# Fitting a minibinder to an RNA phosphodiesterase

How can a small helical protein fit a surface that mixes charged, polar and oily side chains? Covering a polar group costs it contact with water, while covering a nonpolar one calls for a matching shape. The strands and loops of RNA 2',3'-cyclic phosphodiesterase from a Nitrososphaerota archaeon pose this problem to a 64-residue minibinder.

Target sequence: MRAFVALEVPRESVITAMVSVQEELSKTQADLKVVSRENLHFTVKFLGEISEWQAREADKRLKSLELGRAAVTLEGVGAFPSPGHPNVIWAGVAQADRGKIVPMAERVIAELRGIGEEDSRPFQPHITLARVRSAAKREALVSFLQLNATRKFGSVELTHLKFKSSELTPRGPVYADVGVYPLR

Starting binder: SRKAREIAALARNLHWDKLELEEHYMYGGEKGAPPTPAGIRQFRREMAPTTRLILRLVREVLAR

Predicted structure:
Amino acid sequence: MRAFVALEVPRESVITAMVSVQEELSKTQADLKVVSRENLHFTVKFLGEISEWQAREADKRLKSLELGRAAVTLEGVGAFPSPGHPNVIWAGVAQADRGKIVPMAERVIAELRGIGEEDSRPFQPHITLARVRSAAKREALVSFLQLNATRKFGSVELTHLKFKSSELTPRGPVYADVGVYPLR
Amino acid sequence: SRKAREIAALARNLHWDKLELEEHYMYGGEKGAPPTPAGIRQFRREMAPTTRLILRLVREVLAR
Repeated sequence: MRAFVALEVPRESVITAMVSVQEELSKTQADLKVVSRENLHFTVKFLGEISEWQAREADKRLKSLELGRAAVTLEGVGAFPSPGHPNVIWAGVAQADRGKIVPMAERVIAELRGIGEEDSRPFQPHITLARVRSAAKREALVSFLQLNATRKFGSVELTHLKFKSSELTPRGPVYADVGVYPLR
Repeated sequence: SRKAREIAALARNLHWDKLELEEHYMYGGEKGAPPTPAGIRQFRREMAPTTRLILRLVREVLAR
């Protein structure tokens, strides 16, 4: 199964603020695939295609992991690989709050060592808003990113880690919870 | 036809796979860090099953 480990965004006002940005992005008429509101999350580790017994092992490790809660402020609209070449458009975490989420994510990644492909690159907290399919209206996207680099989304307490599966259907990916792990 | 609908659904799935996998394997590094060789290999490995299935179904249609 294709699987990933994620932190949920449990505050409706923050979700609504992100959806508002997605609507503004769509008005640029760029060629975008917008992430549905129920799928807005921080991916902590993308596991890719894993076996059933790897999934059971991951669930076991995540159940034993003790993580504290953290409150973070969501701020800024950015892009991968860069705002000048936007292929993935995302909502970020305020710089001052990276020290609350990055160490938490790195503990999860270390706990899952050997499950999924290893990535030596530093964890970058982000919530994907849209994926760009072509260069149509790219200048409008670049301008939008410049104007929204400090966009405020509000604050949220991170309360649950989730282990999720992704199944592609003719209508798009369907996510399911494989495991749910409260943060203390 | 049923096969044509199945091929179209799989092609759409391949496109969604590409976008999601690119995010994680190609773009996930801090401040535009390049993809790792291992990440590129894993991207290709995970794309391959859907691509092979589409090619098999196309061959079955063309063999008729």

All structures and outcomes here come from computation, not measurement. Each variant is built on and compared with the current lead, initially the starting binder. Residues are the binder's unless assigned to the target.

## Arg12 to Gly and Glu46 to Tyr

Arg12, in helix 1, hydrogen-bonds to the backbone of target Pro170. Glu46, in helix 2, rests against target Gly48. Is this variant predicted to be the better binder?

Prediction: No, it is worse. It has no reliable placement, so contacts cannot explain why. Glycine may loosen the helix, but either mutation could be responsible.

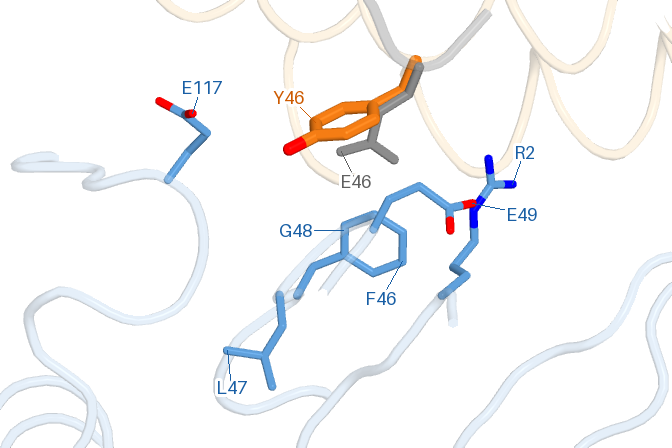
Glu46 to Tyr near target Phe46, Gly48 and Glu49, with the old side chain gray, the new orange and target residues blue. In every panel, a dashed line is a polar contact in that particular model; the description keeps to bonds found in a majority of the models.

## Tyr27 to Ser

Tyr27, in helix 1, touches target Phe80, Pro81 and Val88 and hydrogen-bonds to target Asn87. Does serine weaken or strengthen the association?

Prediction: It does neither. Ser27 keeps target Phe80 and adds a backbone hydrogen bond to target Arg121, suggesting that the ring is dispensable.

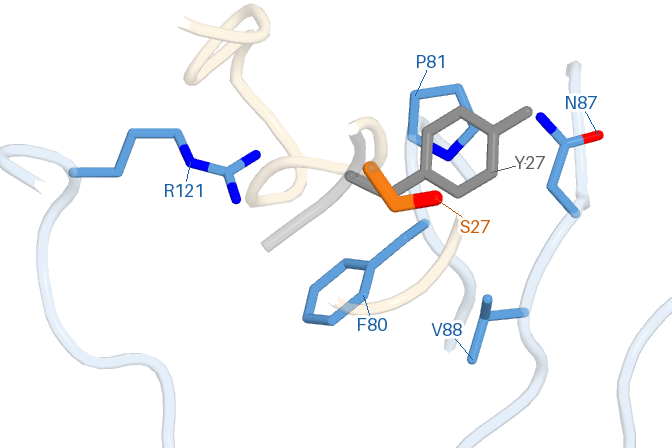
Tyr27 to Ser beside target Phe80, Asn87 and Arg121.

## Met26 to Leu and Gly28 to Arg

Met26, in helix 1, and Gly28, in the following loop, only graze the target around its Arg121. How do these mutations affect affinity?

Prediction: Affinity increases, and this variant becomes the current lead. Leu26 stays peripheral, while Arg28 meets target Phe80 and His126 and forms a salt bridge with target Asp119, despite the like charge of target Arg121 nearby. That reach plausibly helps, though neither mutation is tested alone.

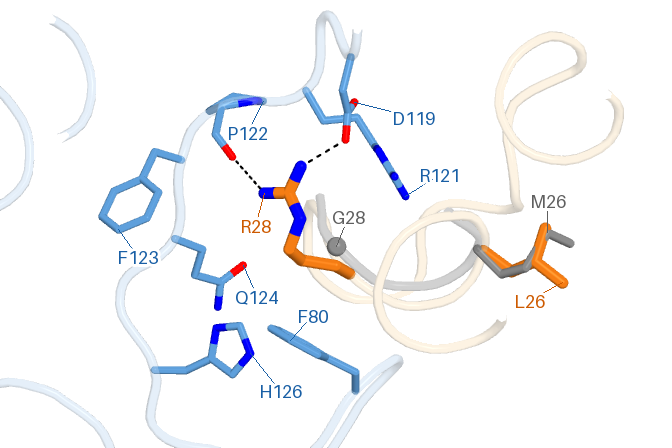
Gly28 to Arg and Met26 to Leu near target Phe80, Asp119, Arg121 and His126.

## Glu23 to Asp

Glu23, in helix 1, hydrogen-bonds to target His126 and Thr128 and pairs with target Arg131. Is the aspartate variant expected to bind better?

Prediction: No, far worse. Asp23 keeps the salt bridge but loses the hydrogen bonds. Being one carbon shorter, it probably cannot reach all its partners, so charge alone seems insufficient.

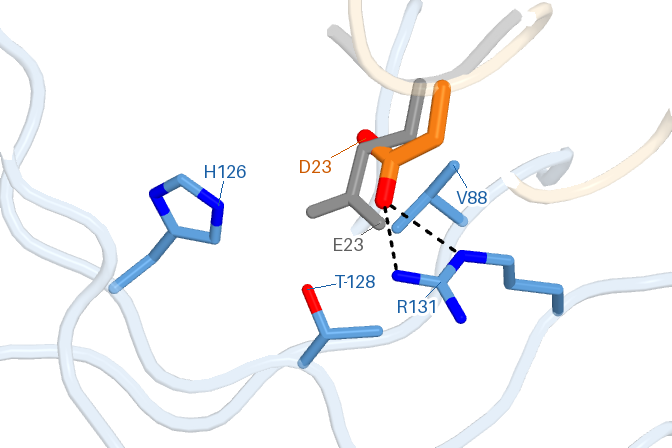
Glu23 to Asp among target Val88, His126, Thr128 and Arg131.

## Gln42 to Glu and Glu46 to Lys

In helix 2, Gln42 touches target Glu117, and Glu46 now pairs with target Arg2. Does this variant weaken or strengthen the association?

Prediction: It weakens it. Lys46 pairs with target Glu117 instead, while Glu42 brings a like charge to that same residue. Repulsion or the lost link to target Arg2 could be responsible.

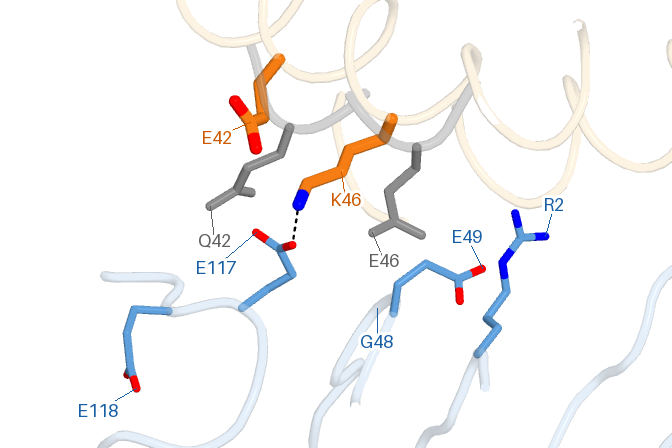
Gln42 to Glu and Glu46 to Lys near target Arg2, Glu49 and Glu117.

## Trp16 to Asp

Trp16, in helix 1, lies against target Lys33. What does aspartate do to affinity?

Prediction: Affinity increases, and the mutation joins the current lead. Asp16 still touches target Lys33 and adds a salt bridge with target Arg133. A small acid appears to suit this positive patch better than a bulky ring.

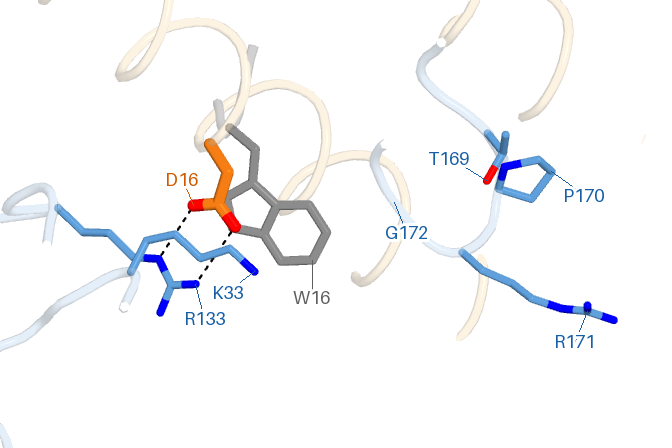
Trp16 to Asp beside target Lys33 and Arg133.

## Glu23 to Met and Leu53 to His

Glu23 bonds with target His126, Thr128 and Arg131, while Leu53, in helix 2, contacts target Leu168. Is this variant predicted to bind better?

Prediction: No, far worse. Met23 touches only target Val88, and His53 hydrogen-bonds to the backbone of target Leu168. Losing the polar network is the likely cause, given the Asp23 result, although His53 may contribute.

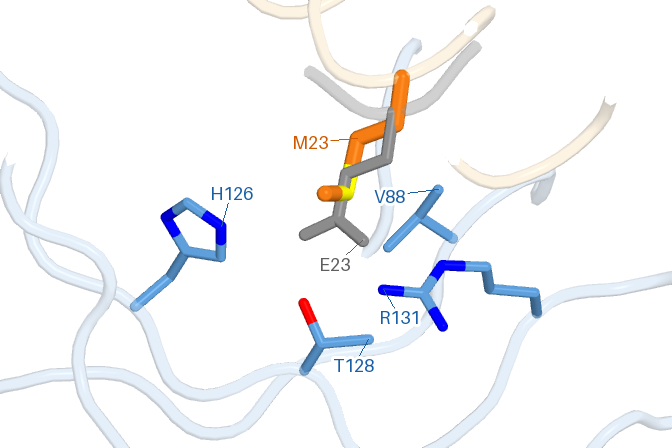
Glu23 to Met among target Val88, His126, Thr128 and Arg131.

## Leu21 to Tyr

Leu21, in helix 1, sits against target Arg2 and Phe46. Does tyrosine loosen or tighten the association?

Prediction: It loosens it. Tyr21 keeps those neighbors, but Glu46 and Thr50 lose their bonds to target Arg2, and Leu53 leaves target Leu168. The larger ring may disturb the seating of helix 2.

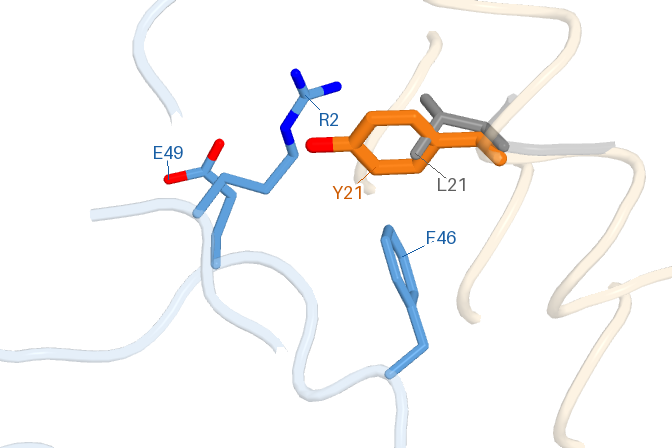
Leu21 to Tyr beside target Arg2, Phe46 and Glu49.

## Tyr25 to Arg

Tyr25, in helix 1, leans on target Phe46. How does affinity respond to arginine?

Prediction: Affinity decreases sharply. Arg25 still touches target Phe46 and gains a salt bridge with target Glu117, but Arg28 loses target Phe80 and His126, and Glu46 its pairing with target Arg2. The new ion pair apparently cannot repay the lost ring and these wider disruptions.

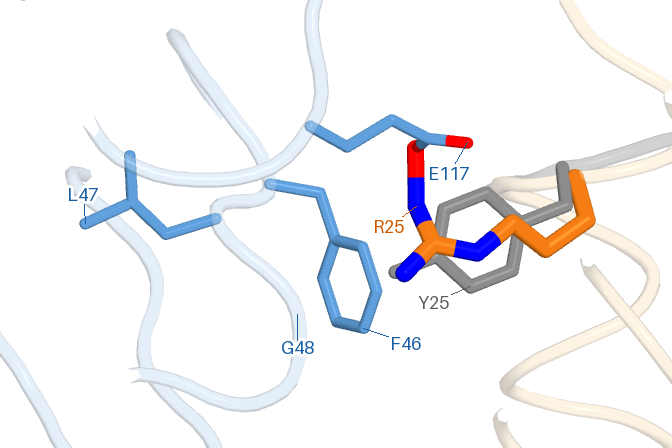
Tyr25 to Arg near target Phe46 and Glu117.

## Asp17 to Thr and Leu57 to Trp

Asp17, in helix 1, pairs with target Arg2 and touches target Leu168. Leu57, in helix 2, meets target Pro170. Is this variant expected to be the better binder?

Prediction: Yes, and both mutations enter the current lead. Thr17 gives up the salt bridge, while Trp57 spreads across target Leu168, Thr169 and Pro170. Broader coverage of this loop may outweigh the loss, but the mutations' separate effects are unknown.

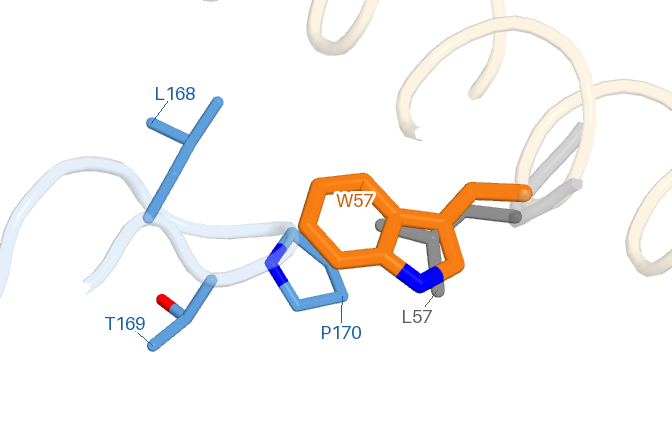
Leu57 to Trp beside target Leu168, Thr169 and Pro170.

## Asn13 to Leu

Asn13, in helix 1, hydrogen-bonds to the backbone of target Thr169 and Pro170. Does leucine weaken or strengthen the association?

Prediction: Neither, so Asn13 stays. Leu13 nestles against target Leu168, Pro170 and Gly172, apparently exchanging hydrogen bonds for packing of similar worth.

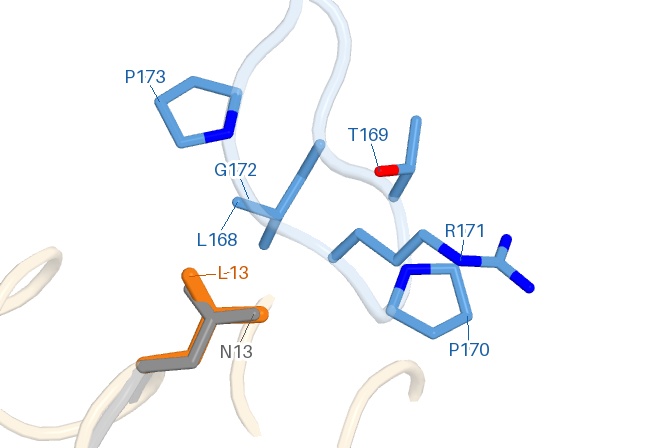
Asn13 to Leu near target Leu168, Pro170 and Gly172.

## Glu23 to Pro and Tyr25 to Lys

Glu23 engages target His126, Thr128 and Arg131, and Tyr25 contacts target Phe46. What is the effect of this pair of mutations on affinity?

Prediction: Affinity decreases greatly. Pro23 loses the acid's polar bonds and may distort helix 1, while Lys25 leaves target Phe46 to pair with target Glu117. Both positions are sensitive in earlier variants, so both may contribute.

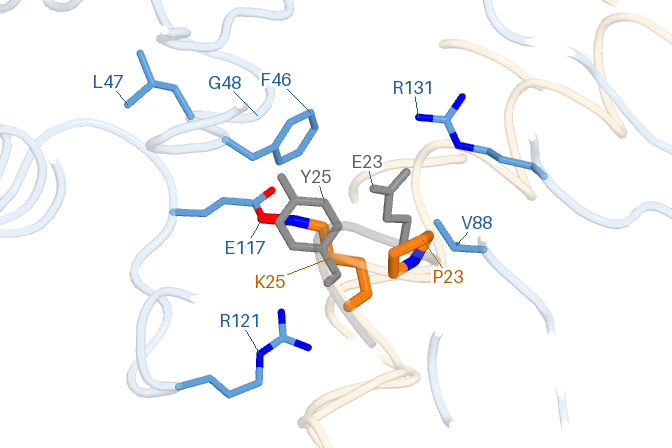
Glu23 to Pro and Tyr25 to Lys near target Phe46, Val88, Glu117 and Arg131.

## Asp16 to Gln and Trp57 to Glu

Asp16 pairs with target Arg133, and Trp57 covers target Leu168 through Pro170. Is this variant predicted to bind better?

Prediction: No, far worse. No dependable bound arrangement emerges, so new contacts are unknown. Removing both a complementary charge and a broad nonpolar surface is a plausible explanation.

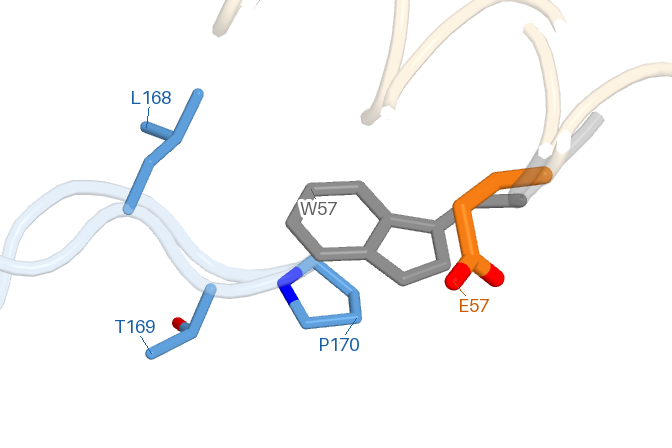
Trp57 to Glu, overlaid on the current lead's pose, beside target Leu168, Thr169 and Pro170.

## Ile54 to Val

Ile54, in helix 2, contacts target Leu168. Does valine make the association weaker or stronger?

Prediction: Neither, and Ile54 is retained. The shorter valine only brushes target Leu168, perhaps tolerably because Leu53 and Trp57 also cover it.

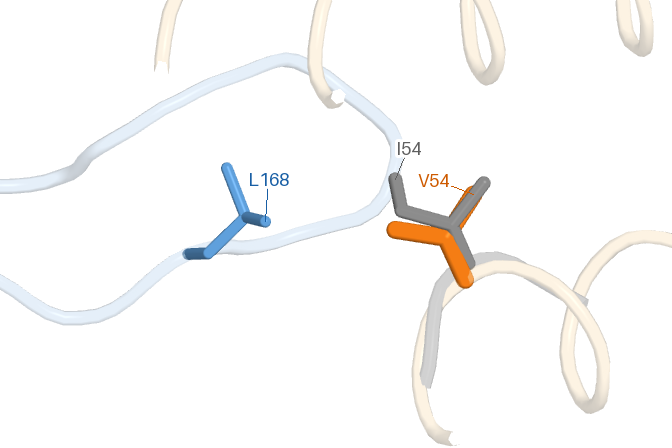
Ile54 to Val beside target Leu168.

## Arg12 to His and His24 to Trp

In helix 1, Arg12 now touches target Arg133, and His24 rests on target Thr43 and Phe46. How does affinity change in this variant?

Prediction: There is no discernible effect, and the current lead stands. His12 has no stable contact, while Trp24 keeps its neighbors and reaches target His126 and Arg121. The mutations may each be neutral or may cancel out.

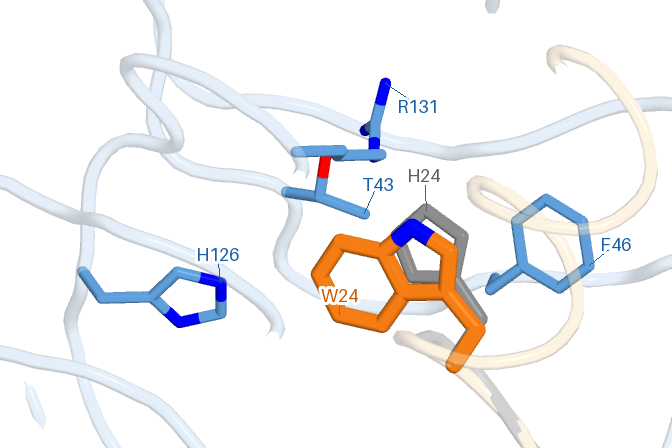
His24 to Trp among target Thr43, Phe46 and His126.

## Gln42 to Asp

Gln42 now hydrogen-bonds to target Glu117. Is the aspartate variant expected to be the better binder?

Prediction: No, it is comparable, and Gln42 stays. Asp42 remains against target Glu117 despite their like charges. This tolerance hints that the earlier Glu42 and Lys46 variant suffers more from the change at position 46.

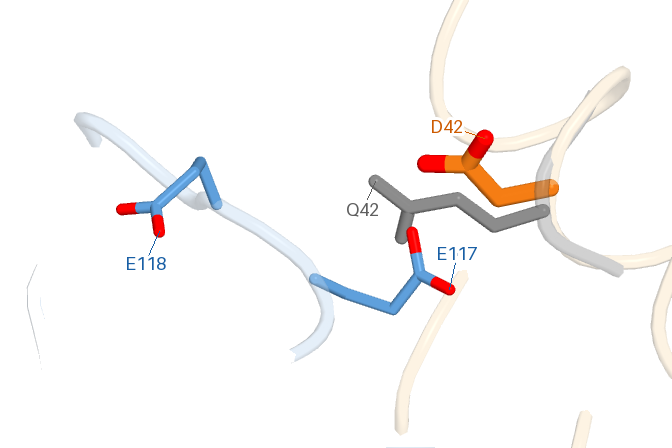
Gln42 to Asp beside target Glu117 and Glu118.

## What this target wants from a binder

The best design overall carries Trp16 to Asp, Asp17 to Thr, Met26 to Leu, Gly28 to Arg and Leu57 to Trp. It is predicted to bind far better than the start, with a confidently modelled interface.

Final binder: SRKAREIAALARNLHDTKLELEEHYLYRGEKGAPPTPAGIRQFRREMAPTTRLILRWVREVLAR

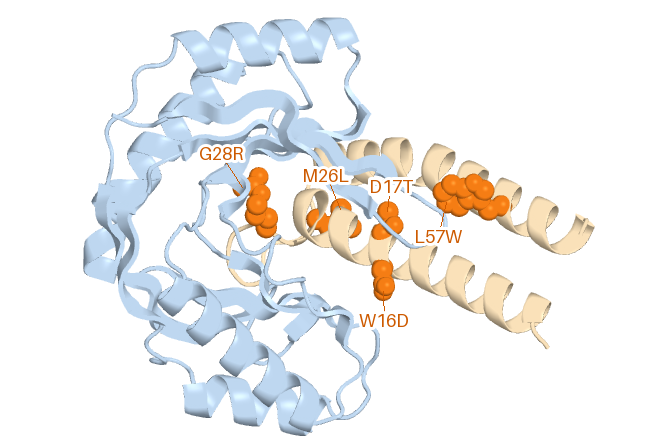
The final complex, with the target pale blue, the binder pale orange and mutated side chains as orange spheres.

The predictions favor glutamate at position 23, long enough to reach target His126, Thr128 and Arg131, and a small acid at 16 for target Lys33 and Arg133. Around target Phe46, they prefer leucine at 21 and tyrosine at 25. With evidence only from paired mutations, they also favor arginine at 28 near target Asp119, glutamate at 46 near target Arg2, and a broad aromatic at 57 over target Leu168 through Pro170.

Positions 13, 27, 42 and 54 tolerate the single mutations tried. The predictions discourage shortening or removing the acid at 23, adding bulk at 21 and placing a positive charge at 25, even when that charge gains a salt bridge.